# Antibody substitutions against an AlpA family transcriptional regulator

The target, an AlpA family transcriptional regulator from Burkholderiales: MDAQTQAPALHLAHTAKPVTPRDRLIRLPQVVAVVNFQKSTIYGWIKEGKFPRPIQIGRMSAWPESAVHQWVQDRIQEAQQ

The starting antibody Fv, numbered sequentially along each chain: VH: QVQLVQSGAEVKKPGSSVKVSCKASGGTFSNYRWSWVRQAPGQGLEWMGWIIPILDMINYAQKFQGRVIITADESSNTAYMELNSLKSEDTAVYYCAKRDVPIGQPGPPSLYEDREIWGQGTMVTVSS VL: DIVLTQTPLSLPVSLGDQASISCRSSQSLLDDMGDSLLHWYLQKPGQSPKLLIYKASNRASGVPDRFSGSGSGTDFTLKISRVEAEDLGVYFCSQYVDPSSWTFGAGTKLELK

Modelled complex:
Amino acid sequence: MDAQTQAPALHLAHTAKPVTPRDRLIRLPQVVAVVNFQKSTIYGWIKEGKFPRPIQIGRMSAWPESAVHQWVQDRIQEAQQ
Amino acid sequence: QVQLVQSGAEVKKPGSSVKVSCKASGGTFSNYRWSWVRQAPGQGLEWMGWIIPILDMINYAQKFQGRVIITADESSNTAYMELNSLKSEDTAVYYCAKRDVPIGQPGPPSLYEDREIWGQGTMVTVSS
Amino acid sequence: DIVLTQTPLSLPVSLGDQASISCRSSQSLLDDMGDSLLHWYLQKPGQSPKLLIYKASNRASGVPDRFSGSGSGTDFTLKISRVEAEDLGVYFCSQYVDPSSWTFGAGTKLELK
């Protein structure tokens, strides 16, 4: 049974979190749900520097949730101008 | 340009421990993935683990789980790797490497590229 | 563990030659976005490794365009169009599809005839 493996790639330290650790990592399906665009569009934007770059952890790409939401707010702000 | 400077060579007896330091000359300490890799004489490269301080994430290679402790000190911009219960087969050059983690910092492609910087290596010799 | 097999292990060349190094993986190296997590490093004599190519085909910053990487999934190639003296050393491929089992190929020594 793989439960005995350090299957979480994570070892949480008991040290203090970053100054204000309110963020979390979200994966591509959650990013798609937030921005409501397909994976291929998001990947194209990353290549063009128009979307936050993911953190690569093995096969998994992950984003700070706050960065994704900020990107959305920036687009809303641009449309109102 | 960011540079990584590691602590000096060490000679250790079997059963003891070693703690290698890796100090960065710049950049934001917490925004890096710090990795540790070793290379035994005449052999290939072997990952030991990594830490991403801003995310409080640590990952150890299974071979070293229980013997290796990777830590980071924000005030000195330094990462550490401690290897316990040393054996002769732990004789190797130990490298640190870092890669920027651009959390919450999108940018045009010309301003951001994956970069990876390696320290000079620390020779650890384990002998009686 | 994922095994990376490099060929050749030794590659004697003359300056100006083309050079080609192969890396074959025992398992697919594709990630959830369709990139191959295969990287190439150069370790010059007496130096630490340096990243040359990331995700199979992307040159790292400062790497000359005479270096190119290709391949996807399990079969990968690093090419040097015209070898220069500064290119000599040992080339490693590497993968990290499993973050707790990152592995390297055995290396290919690029050396003068």

All structures and binding outcomes here are computer predictions, not measurements.

## VL aspartate 32 to glutamate

Does this variant become less sticky toward the target? No, it is predicted to be stickier, and becomes the parent sequence.

Both CDR-L1 side chains allow contact with target Arg59, Met60 and Ser61. As the pose shifts, Glu32 gives up one hydrogen bond to Ser61 but gains a salt bridge to Arg27 and a backbone hydrogen bond to Tyr43. Its extra reach may suit this site.

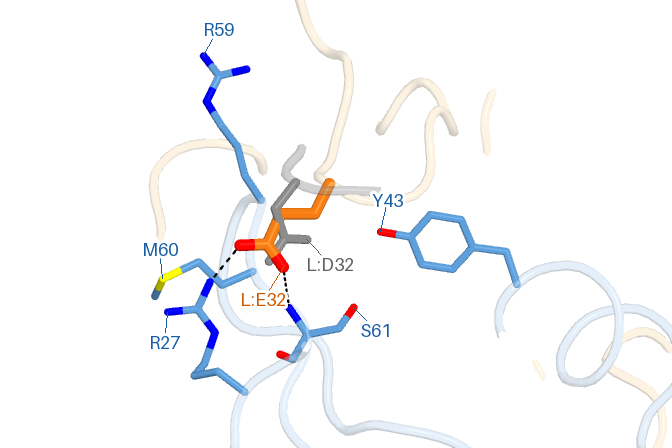
VL aspartate 32 (gray) to glutamate (orange), with target Arg27, Tyr43, Arg59, Met60 and Ser61 in blue. Only one of the repeated predictions is pictured each time, with dashes for its possible hydrogen bonds; the text goes by what most predictions agree on, which may be fewer bonds.

## VL methionine 33 to valine and VL valine 97 to methionine

Keep, cut or indifferent? Cut, since predicted binding worsens.

VL Met33 lies against target Tyr43 and Ile46, while the shorter valine reaches only Tyr43. VL position 97 holds Arg59 either way, but the pose moves and VL Leu30 loses its hydrogen bond to that arginine. Either substitution could be responsible.

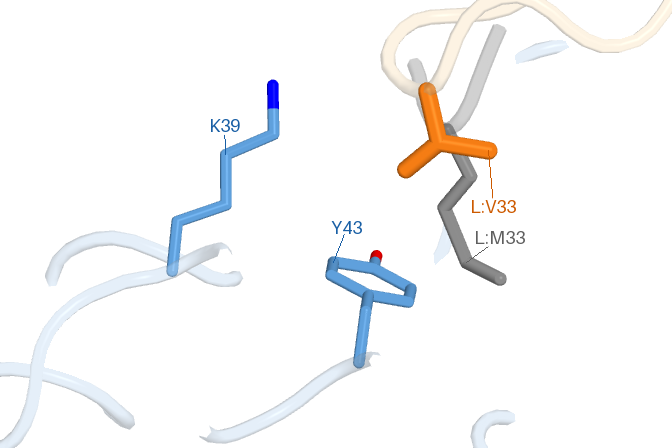
VL methionine 33 to valine near target Lys39 and Tyr43, with the old binder overlaid on the new pose.

## VH leucine 55 to arginine and VL leucine 30 to aspartate

How does this pair affect binding? The model predicts impaired binding, so the parent stays.

VH position 55 still rests on target Leu25, and VL position 30 keeps its backbone hydrogen bond to Arg59. The contacts don't explain the decline, though replacing two hydrophobic side chains with charged ones may carry a desolvation cost.

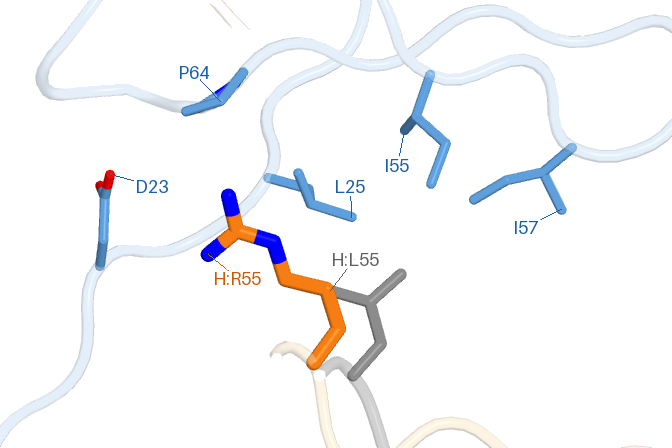
VH leucine 55 to arginine, with target Leu25, Ile55 and Ile57.

## VH proline 106 to isoleucine and VL serine 28 to asparagine

Is this variant less sticky? No, it is predicted to be stickier, and both substitutions carry forward.

In CDR-H3, Pro106 only grazes the target, whereas isoleucine settles against Lys50, Phe51 and Pro52, plausibly burying more nonpolar surface. VL Asn28 turns a faint contact with target Arg59 into a backbone hydrogen bond. Both may contribute.

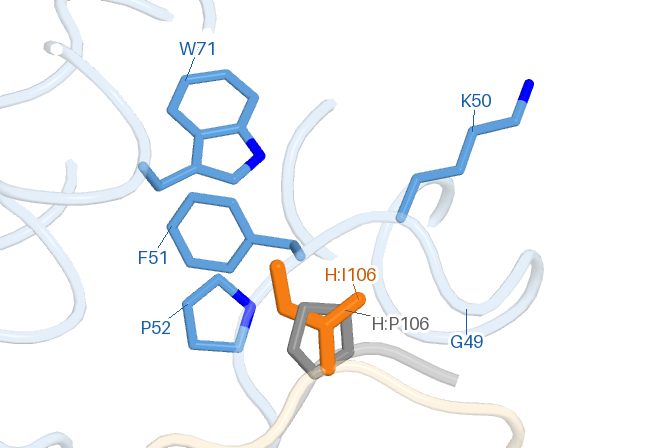
VH proline 106 to isoleucine, beside target Lys50, Phe51 and Pro52.

## VH glycine 104 to leucine and VH glycine 107 to glutamate

What is the call here? Cut, because predicted binding worsens sharply.

VH Gly107 hydrogen-bonds to target Arg53 through the backbone, but glutamate finds no stable partner. VH Leu104, like the glycine before it, only skims the target. The pose shifts, and VH Pro102 and Gln105 also lose Arg53. Perhaps CDR-H3 cannot hold its shape with both larger side chains.

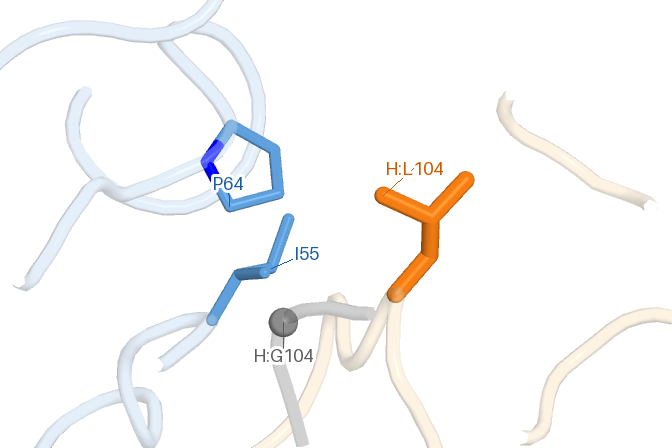
VH glycine 104 to leucine near target Ile55 and Pro64, with the old binder overlaid on the new pose.

## VH glycine 107 to isoleucine

What happens to binding? It is predicted to be essentially unchanged, and the parent stands.

VH Ile107 trades the backbone hydrogen bond to target Arg53 for packing against it, while VH Gly104 picks up a backbone bond to the same arginine. The exchange looks even, so glycine seems dispensable at 107.

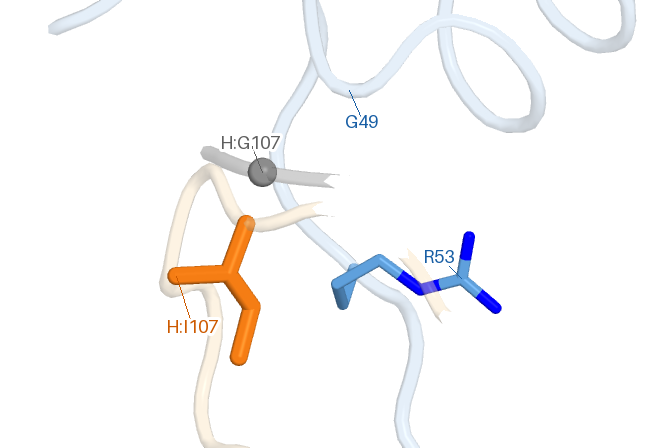
VH glycine 107 to isoleucine, with target Gly49 and Arg53.

## VH glutamate 113 to leucine

Does stickiness drop? No, the variant is predicted to be about as sticky, and is not adopted.

VH Glu113 forms a salt bridge with target Arg53, which leucine hardly reaches. That charge pair apparently adds little, perhaps because other CDR-H3 residues already hold the arginine.

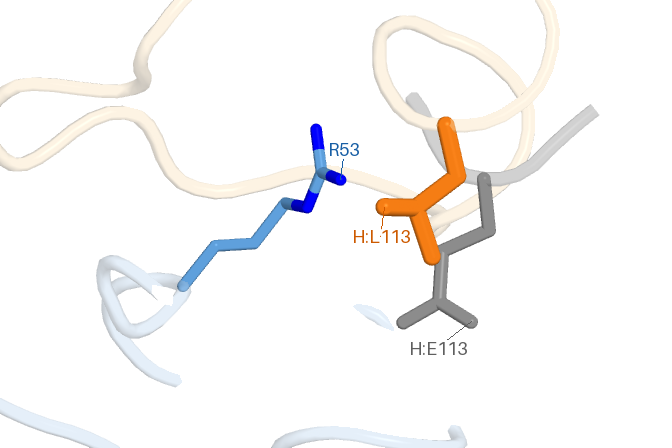
VH glutamate 113 to leucine, with target Arg53.

## VH aspartate 56 to glycine and VL asparagine 28 to serine

Keep or cut? Indifferent, as predicted binding is flat, so the parent remains.

VH position 56 has no lasting target contact with either residue. Restoring VL Ser28 drops a hydrogen bond to target Arg59 at no evident cost, hinting that VH Ile106 supplied most of the earlier gain.

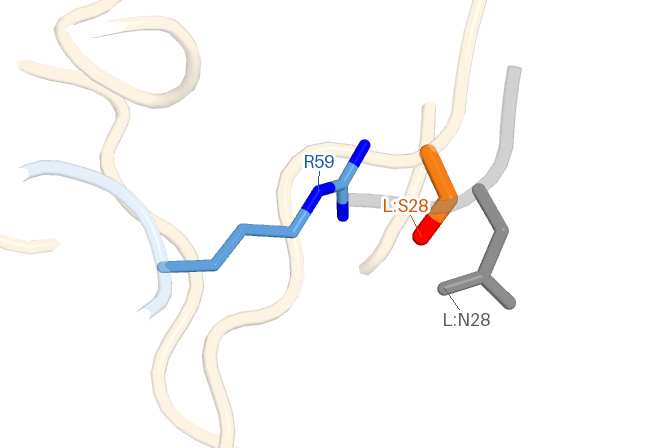
VL asparagine 28 to serine, with target Arg59.

## VH aspartate 56 to alanine and VH proline 102 to arginine

How does binding respond? The prediction is about the same, and neither substitution is retained.

VH position 56 again stays clear of the target. VH Pro102 sits against target Arg53, whereas arginine only brushes it. VH Ile103 gains target Ile55 and Pro64, while VH Trp50 and Leu55 lose their hold on Ile57 and Ile55 respectively. These changes may cancel.

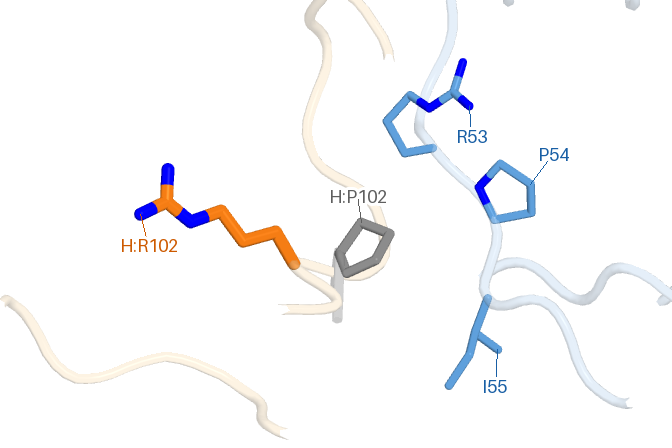
VH proline 102 to arginine, with target Arg53, Pro54 and Ile55.

## VL aspartate 35 to phenylalanine

Is the binder less sticky with this ring? Yes, it is predicted to be, and aspartate stays.

VL Asp35 just reaches target Lys47, and phenylalanine packs against it, but removes a negative charge near that lysine. Contacts also reshuffle in VH, where Leu55 and Val101 lose target Ile55 and Ile103 gains it. A new local contact evidently need not improve the whole interface.

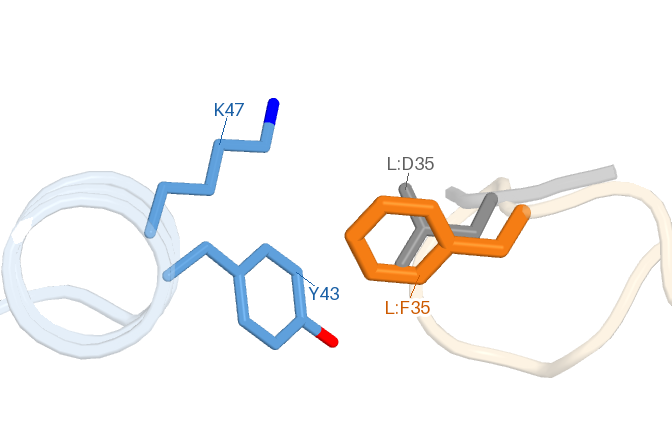
VL aspartate 35 to phenylalanine, with target Tyr43 and Lys47.

## VH isoleucine 103 to leucine and VL methionine 33 to phenylalanine

Keep, cut or indifferent? Keep, since predicted binding improves, making this the parent sequence.

VL Met33 contacts target Tyr43 and Ile46. Phenylalanine adds Leu28, Lys39 and Trp63, filling a largely hydrophobic pocket, and neighboring VL Glu32 gains Leu28 too. VH position 103 swaps a glancing contact with target Pro64 for packing on Val19. The ring is an appealing explanation, but the two effects are not separated.

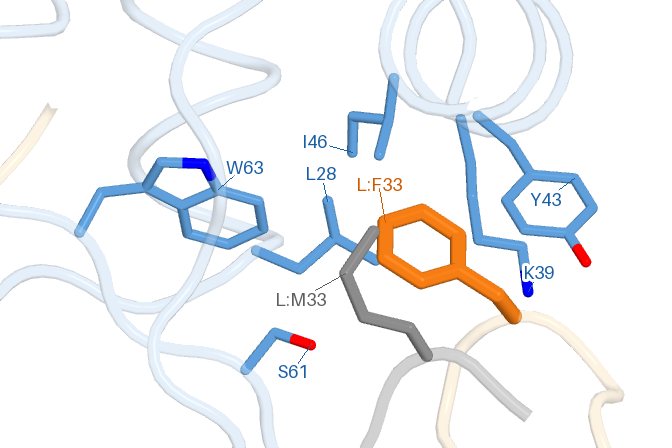
VL methionine 33 to phenylalanine, among target Leu28, Lys39, Tyr43, Ile46 and Trp63.

## VH glycine 104 to leucine and VL phenylalanine 33 to valine

What does this combination do? Predicted binding is severely impaired, and the variant is dropped.

VL Val33 loses the whole pocket that phenylalanine filled. VH Leu104 presses on target Pro52 and Ala67, which glycine only skimmed, but the pose shifts and CDR-H3 loses contacts with Phe51 and Arg53. Both the emptied pocket and crowding in the loop could be at fault.

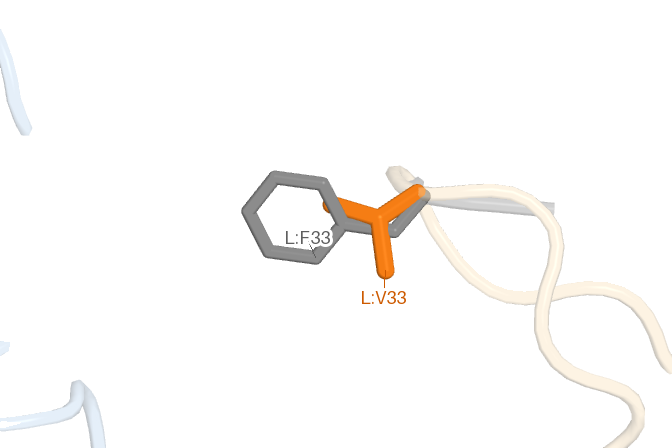
VL phenylalanine 33 to valine, with the old binder overlaid on the new pose and no target residue near enough to draw.

## VL phenylalanine 33 to tyrosine and VL tyrosine 96 to tryptophan

Does this variant lose stickiness? Yes, it is predicted to be far less sticky, so the parent holds.

Of the pocket residues, VL Tyr33 retains only target Tyr43, perhaps because its hydroxyl fits poorly among nonpolar side chains. In CDR-L3, Trp96 keeps target Gly58 but loses the Ile57 contact that tyrosine made. The blame may be shared.

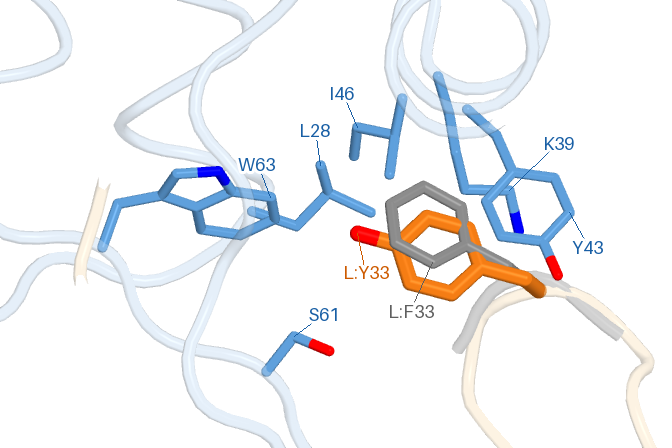
VL phenylalanine 33 to tyrosine, with target Leu28, Lys39, Tyr43, Ile46 and Trp63.

## VH isoleucine 106 to aspartate

What is the verdict? Cut, as predicted binding falls steeply.

VH Ile106 covers target Lys50, Phe51 and Pro52, while aspartate makes no sustained contact. The pose moves, and VH loses packing on target Arg53, Ile55 and Ile57. This lone substitution suggests that the patch needs a nonpolar partner, despite its lysine.

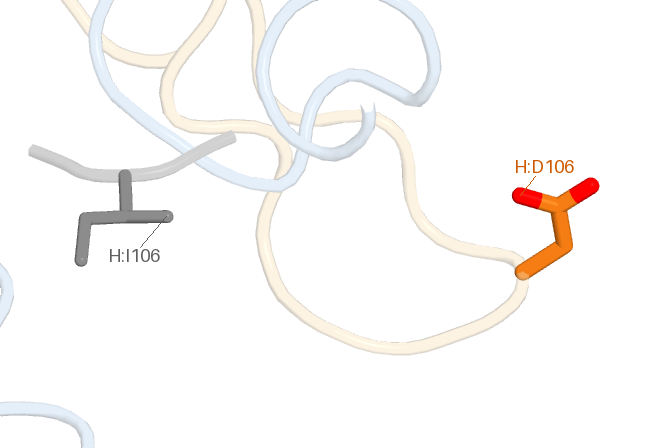
VH isoleucine 106 to aspartate, with the old binder overlaid on the new pose and no target residue near enough to draw.

## VL glutamate 32 to aspartate

How does binding fare? It is predicted to be impaired, and glutamate stays.

VL Asp32 preserves the hydrogen bonds to target Lys39, Arg59 and Ser61, and even gains a salt bridge to Arg27. But it loses glutamate's packing on Leu28 and Met60, and VL Asn28 lets go of Arg59. Glutamate's advantage therefore seems to lie in its length rather than in that salt bridge.

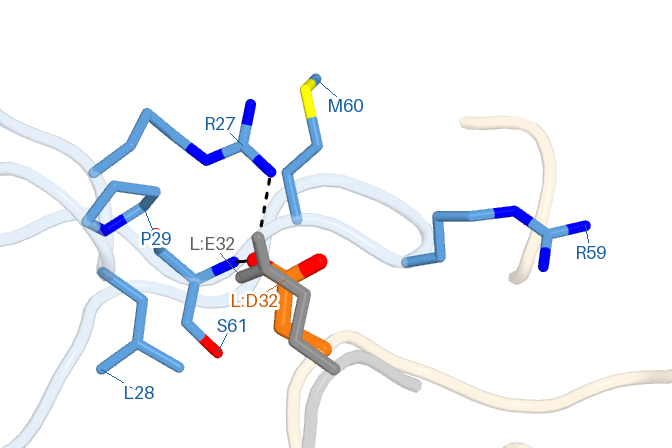
VL glutamate 32 to aspartate, with target Arg27, Leu28, Arg59, Met60 and Ser61.

## What this target wants from a binder

The best design carries VH Leu103 and Ile106 with VL Asn28, Glu32 and Phe33. It is predicted to bind far better than the start, with moderate confidence in the modelled interface.

Its sequence: VH: QVQLVQSGAEVKKPGSSVKVSCKASGGTFSNYRWSWVRQAPGQGLEWMGWIIPILDMINYAQKFQGRVIITADESSNTAYMELNSLKSEDTAVYYCAKRDVPLGQIGPPSLYEDREIWGQGTMVTVSS VL: DIVLTQTPLSLPVSLGDQASISCRSSQNLLDEFGDSLLHWYLQKPGQSPKLLIYKASNRASGVPDRFSGSGSGTDFTLKISRVEAEDLGVYFCSQYVDPSSWTFGAGTKLELK

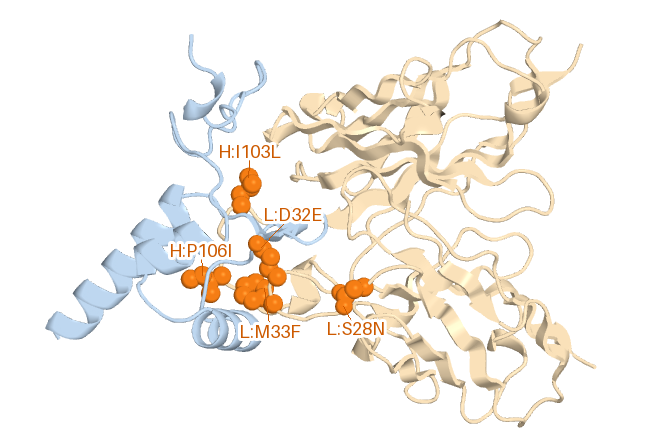
The final complex, with the target pale blue, the binder pale orange and the changed side chains as orange spheres.

The predictions favor two hydrophobic anchors: isoleucine at VH 106 against target Lys50, Phe51 and Pro52, and phenylalanine at VL 33 in the pocket around Tyr43, Ile46 and Trp63, though the latter is only ever changed alongside another substitution. They prefer glutamate to aspartate at VL 32, and aspartate to phenylalanine at VL 35. Around these, CDR-H3 holds target Arg53, the VL loops hydrogen-bond to Arg59, and nonpolar contacts cover Ile55 and Ile57.

VH 56, 102 and 113 and VL 28 appear tolerant of the changes tried, as does VH 107 of isoleucine. The predictions argue against aspartate at VH 106 and, on paired evidence only, against leucine at VH 104, valine or tyrosine at VL 33, and charges at VH 55 and VL 30.